The target is a VWFA domain-containing protein from Mesorhizobium.

Target sequence: MFHATLRSVRGRVSGVCLLAATIPLTGVEARANDVDAAIVFAIDTSASISIEHATLQRQGHVEALRSKDVADAIEGGPVGCIAITYIQWSSVGRLQTILPWTTICDGEQAAAAASAIDRVGDTGRGRSYRGRTSISFAIDISSQLLDRFQGTATKKIIDVSSNGTNNDGLPVAESRLRTIAKGYIINAIAVARDEPGVTADLPRYLRENVIGGAGSFVIAPDTPADYSTAIRRKLVLEISNVAPGNGCTTCYRTLRSLL

Starting minibinder sequence: MSRRERERRDREREEELKKLAVEGYELWRKRKRERGEEGDEVDSDEIKEIYKELVKKYGLDPAIYGELYSFQLFFLFVLLLIQ

None of these binders has been made or tested, so all structures and binding effects are computed predictions.

## Variant 1: position 75

The binder takes leucine in place of Phe75, which lies in helix 4 against the target's Gly93. Relative to the starting design, predicted binding improves greatly. Leu75 still meets Gly93, but the pose shifts: binder Leu80 reaches target Leu145, and binder Gln83 hydrogen-bonds to the backbone of target Thr97. The smaller side chain probably lets the helix settle better. This variant becomes the parent, the design on which further mutations are made.

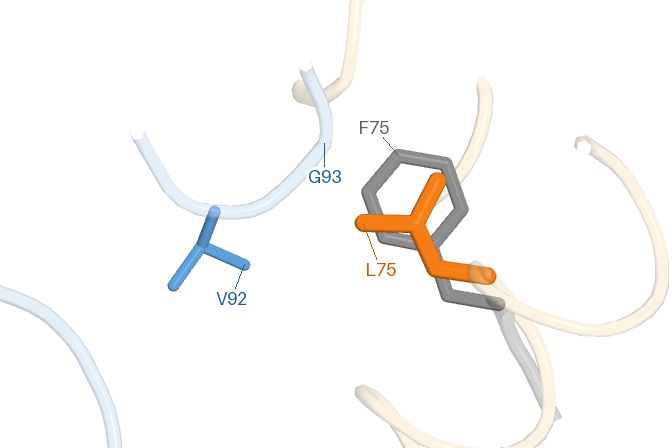
Leucine (orange) in place of Phe75 (gray), with target residues Val92 and Gly93 in blue. Dashes in these pictures mark polar contacts in a single prediction; the description keeps to bonds found in a majority of the models.

## Variant 2: position 68

The mutation is tyrosine in place of Leu68, a helix 4 residue resting on target Leu170. It is predicted to make the binder hold the target less well, and the parent stays. Tyr68 touches target Gly169 as well as Leu170. Binder Gln72 trades target Val92 for a hydrogen bond to Asp140, and binder Leu76 trades target Gln144 for Phe137. The ring may push the helix into a poorer fit.

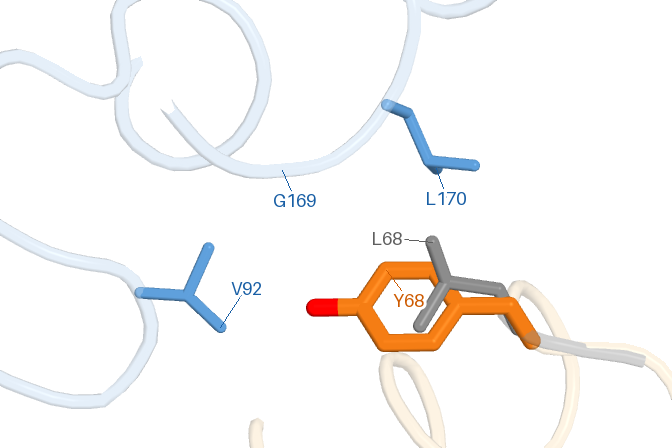
Tyrosine in place of Leu68, with target Val92, Gly169 and Leu170.

## Variant 3: position 14

Helix 1 receives arginine in place of Glu14, which hydrogen-bonds to target Gln144 and sits near the like-charged target Asp147. With the parent as the baseline, computed affinity falls sharply, so Glu14 is retained. Arginine might seem a natural partner for Asp147, yet it makes no lasting target contact. Losing the hydrogen bond may outweigh any relief from repulsion.

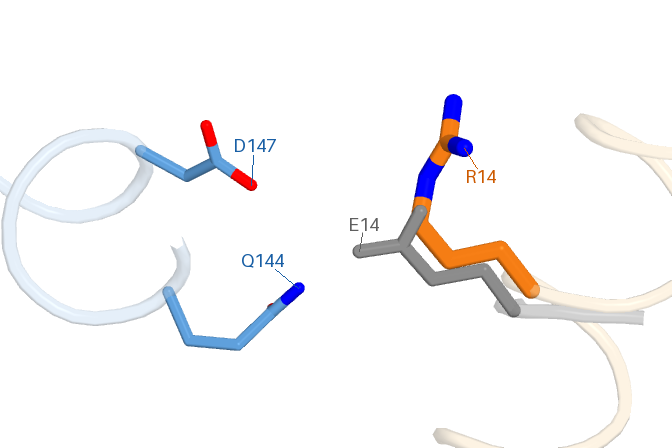
Arginine in place of Glu14, with target Gln144 and Asp147.

## Variant 4: position 80

This variant has asparagine in place of Leu80, which contacts target Leu145 from helix 4. Benchmarked against the parent, it ranks far lower for predicted binding and is dropped. Its placement on the target is too uncertain to read contacts from. A short polar amide is probably a poor partner for a hydrophobic patch.

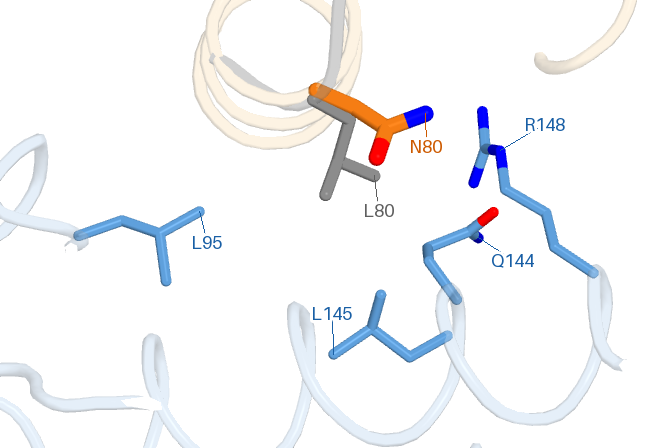
Asparagine in place of Leu80, overlaid on the parent's pose, with target Leu95, Gln144, Leu145 and Arg148.

## Variant 5: position 77

Helix 4 takes glutamate in place of Phe77, whose ring lies against target Gln144 and Arg148. Modelled affinity declines steeply from the parent, which is kept. No dependable bound arrangement emerges. Although glutamate could in principle pair with Arg148, the broad face of a ring may matter more here than an opposite charge.

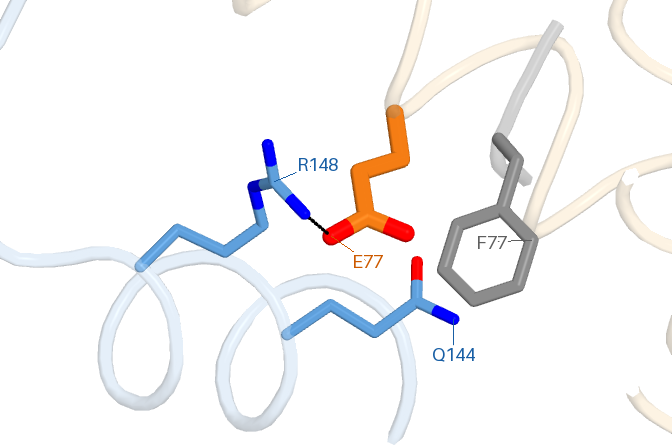
Glutamate in place of Phe77, with target Gln144 and Arg148.

## Variant 6: serine at position 72

The binder carries serine in place of Gln72, a helix 4 residue touching target Val92. Relative to the parent, predicted binding deteriorates severely, and the mutation is set aside. The complex cannot be modelled reliably. Serine may be too short to reach the target, and it generally favors helices less than glutamine does.

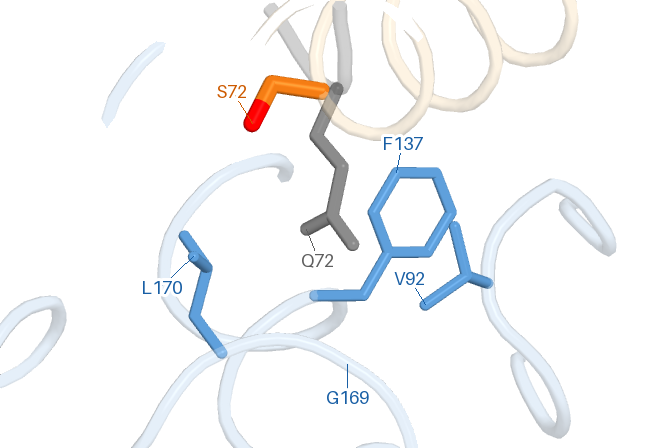
Serine in place of Gln72, overlaid on the parent's pose, with target Val92, Phe137, Gly169 and Leu170.

## Variant 7: phenylalanine at position 72

The same site beside target Val92 receives phenylalanine in place of Gln72. This is expected to make the design bind far worse, so the parent stands. The binder again finds no clear placement. A rigid ring may crowd the site, or the position may need a polar tip.

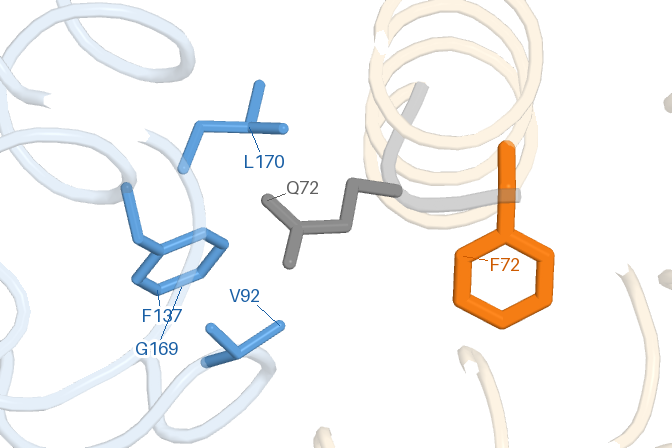
Phenylalanine in place of Gln72, with target Val92, Phe137, Gly169 and Leu170.

## Variant 8: positions 68 and 76

Helix 4 takes valine in place of Leu68, which touches target Leu170, and phenylalanine in place of Leu76, which touches target Asp140, Ile141 and Gln144. Against the parent's baseline, the pair greatly lowers predicted affinity and is discarded. The bound geometry is uncertain. Valine may fall short of Leu170, or phenylalanine may be too bulky, but the effects cannot be separated.

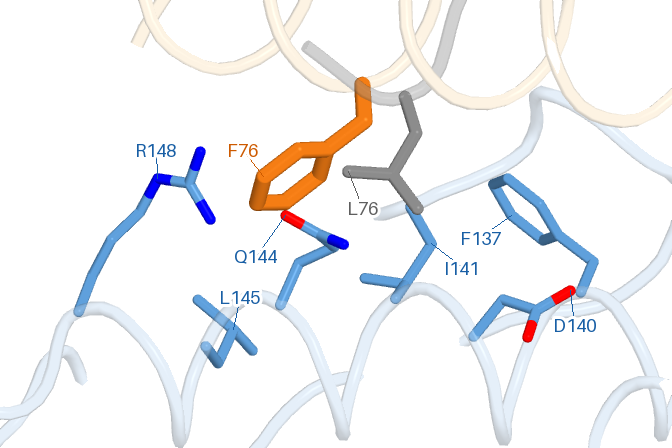
Phenylalanine in place of Leu76, with target residues including Phe137, Asp140, Ile141 and Gln144.

## Variant 9: positions 14 and 83

Arginine in place of Glu14, the hydrogen-bond partner of target Gln144, now comes with serine in place of Gln83. That terminal loop residue touches target Leu95 and Thr97 and hydrogen-bonds to both the backbone and side chain of Thr97. The variant ranks far below the parent for computed binding, and neither mutation is kept. It yields no trustworthy contacts. Since Arg14 is already very costly alone, the serine's share is unknown.

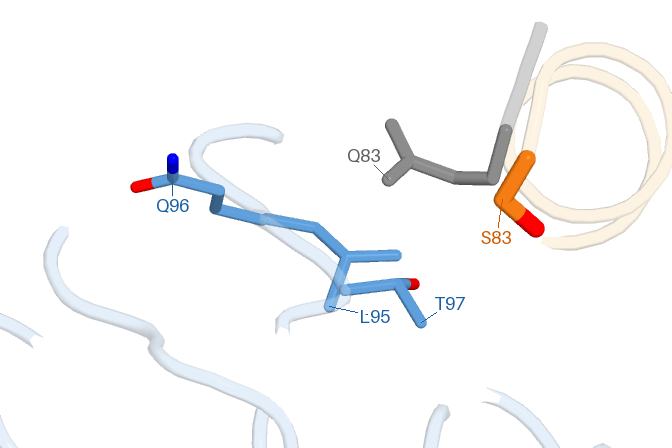
Serine in place of Gln83, with target Leu95, Gln96 and Thr97.

## Variant 10: position 44

Helix 2 receives isoleucine in place of Ser44, which only grazes target Val92. Predicted affinity shows no real departure from the parent, so Ser44 stays. Ile44 does rest against target Gly93, but this contact, away from the main binding helix, seems to add little.

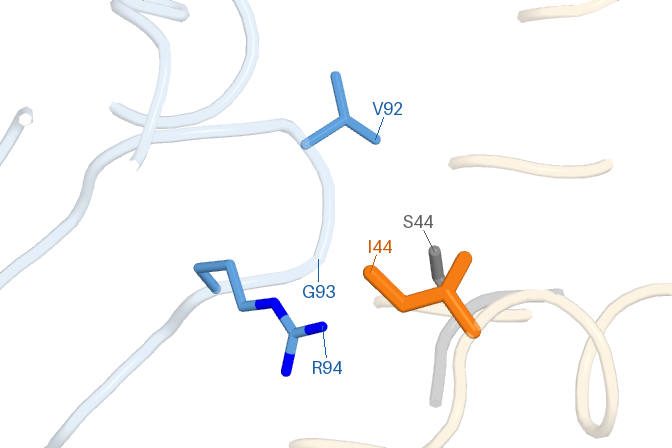
Isoleucine in place of Ser44, with target Val92, Gly93 and Arg94.

## Variant 11: glutamate at position 72

The mutation is glutamate in place of Gln72, the neighbor of target Val92. Relative to the parent, modelled binding improves, and this variant becomes the new parent, carrying Leu75 and Glu72. Glu72 lies against target Asp140 and Leu170, while binder Leu80 loses touch with target Leu145. Glutamate preserves glutamine's length and shape, which may be why it fits. The contacts do not explain the gain, especially with two negative charges now close together.

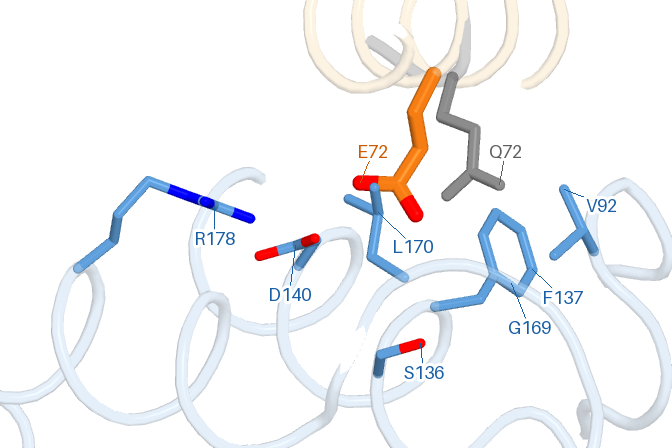
Glutamate in place of Gln72, with target residues including Val92, Asp140, Leu170 and Arg178.

## Variant 12: positions 69 and 83

This variant combines glutamate in place of Tyr69 with serine in place of Gln83. Tyr69, in helix 4, rests on target Leu170 and Arg178 and hydrogen-bonds to the arginine, while Gln83 touches target Leu95 and hydrogen-bonds to Thr97. Together the mutations make predicted binding much weaker, and the parent is retained. No settled complex results. Removing contacts at opposite ends of the binding stretch plausibly loosens it, though neither mutation can be singled out.

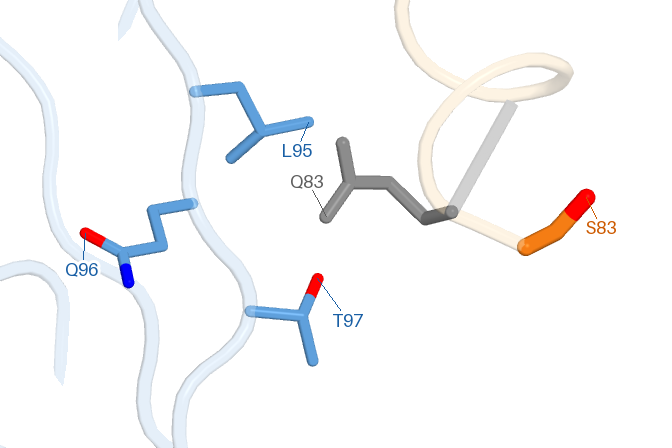
Serine in place of Gln83, overlaid on the parent's pose, with target Leu95, Gln96 and Thr97.

## Variant 13: histidine at position 72

The binder takes histidine in place of Glu72, which contacts target Leu170 and the like-charged Asp140. With the parent as the baseline, expected affinity drops sharply, so Glu72 remains. The pose is unreliable. As with phenylalanine, a ring may fit poorly where a slender, flexible chain is accepted.

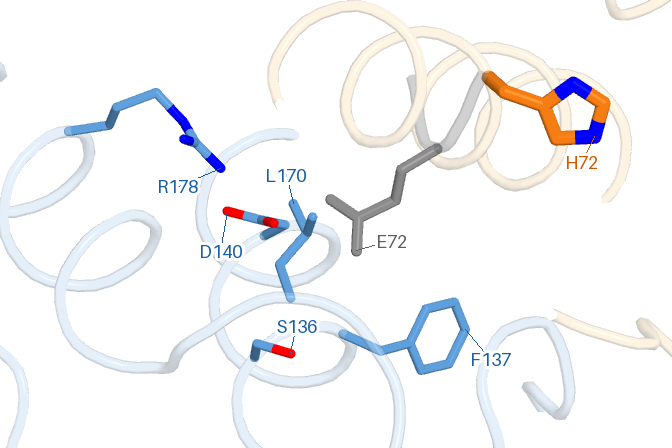
Histidine in place of Glu72, with target residues including Phe137, Asp140 and Leu170.

## Variant 14: positions 69 and 76

Histidine in place of Tyr69 accompanies phenylalanine in place of Leu76. In the parent, Tyr69 engages target Leu170 and Arg178, and Leu76 sits among target Phe137, Asp140, Ile141 and Gln144. Benchmarked against that parent, the variant ranks far lower for predicted binding and is dropped. Its contacts cannot be assigned with confidence. Both variants containing Phe76 fare poorly, which suggests crowding, but each carries a second mutation that could be responsible.

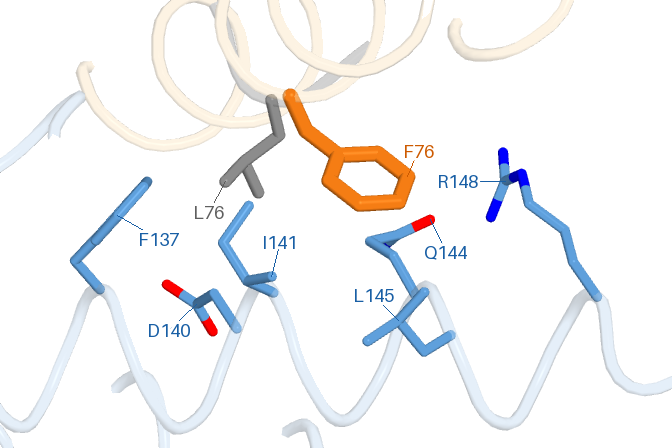
Phenylalanine in place of Leu76, with target residues including Phe137, Asp140, Ile141 and Gln144.

## Variant 15: position 18

Helix 1 receives asparagine in place of Lys18, which has no persistent contact with the target. Computed affinity shows a large decline from the parent, so Lys18 is kept. The binder has no well-defined placement, and interface contacts do not explain the loss. Asparagine is a poor helix former and may unsettle the binder's own fold.

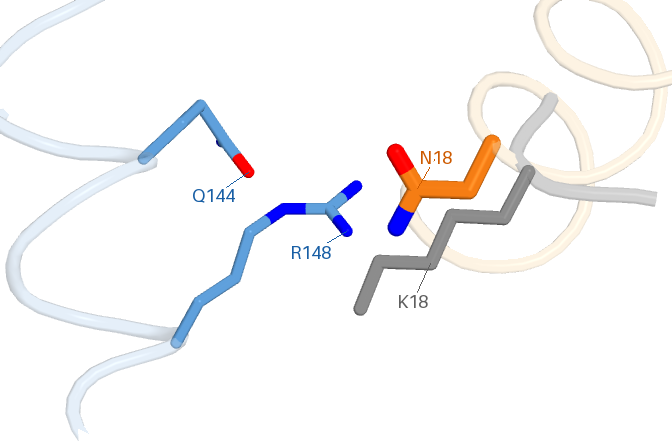
Asparagine in place of Lys18, overlaid on the parent's pose, with target Gln144 and Arg148.

## Variant 16: positions 76 and 77

Helix 4 takes isoleucine in place of Leu76 and tyrosine in place of Phe77. Both original residues touch target Gln144, and Leu76 also meets target Phe137, Asp140 and Ile141. Relative to the parent, predicted binding improves, and both mutations are kept. Ile76 has the same partners as leucine, Tyr77 adds a hydrogen bond to Gln144 while still resting on it, and binder Leu73 comes into contact with Gln144 too. The pair probably preserves the fit while adding a polar link, but neither mutation can be credited alone.

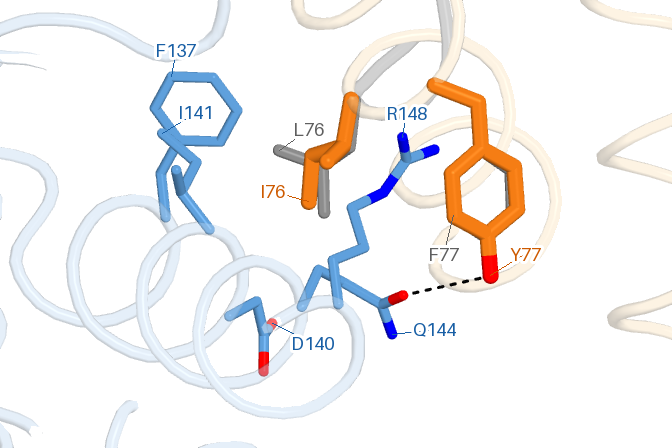
Isoleucine in place of Leu76 and tyrosine in place of Phe77, with target Phe137, Asp140, Ile141, Gln144 and Arg148.

## The resulting design

Variant 16 is the best overall. It differs from the start by Glu72, Leu75, Ile76 and Tyr77, is predicted to bind far better, and has a confidently modelled interface.

Final sequence: MSRRERERRDREREEELKKLAVEGYELWRKRKRERGEEGDEVDSDEIKEIYKELVKKYGLDPAIYGELYSFELFLIYVLLLIQ

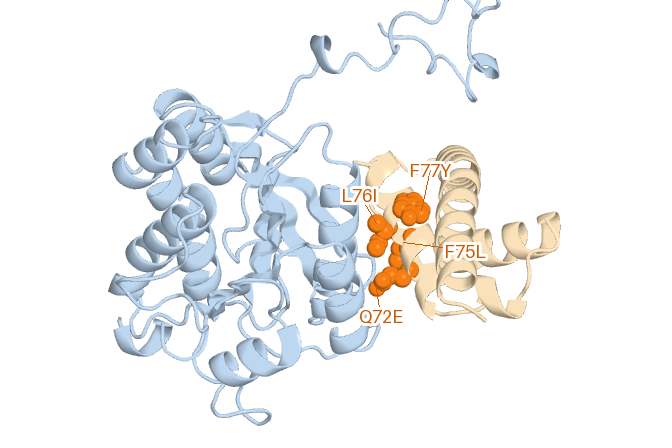
The whole final complex, with the target in pale blue, the binder in pale orange and the side chains that differ from the start as orange spheres.

## What this target wants from a binder

The predictions favor an interface carried by helix 4, with moderately sized aliphatic side chains at its center. Leucine at binder position 75 suits target Gly93 far better than phenylalanine does. Isoleucine or leucine at 76 fits against target Phe137 and Ile141, and leucine at 80 covers target Leu145 and Arg148. Binder Leu73 and Leu79 also make contact, though no variant tests them.

Around that center, the favored binder has leucine at 68 against target Leu170, tyrosine at 69 against target Arg178, and an aromatic ring at 77 against target Gln144, best as tyrosine alongside Ile76. Position 72 prefers a long, flexible polar chain, with glutamate ahead of glutamine. Binder Gln83 hydrogen-bonds to target Thr97, although its contribution, like that of Tyr69, is never isolated.

The predictions disfavor tyrosine at 68, serine or rings at 72, glutamate at 77, asparagine at 80 and, less certainly, phenylalanine at 76. They also favor keeping Glu14 and Lys18 in helix 1, while a larger hydrophobic residue at 44 brings no evident gain. Charge matching alone is a poor guide: placing opposite charges near target Asp147 or Arg148 sharply lowers predicted binding, whereas glutamate beside target Asp140 raises it.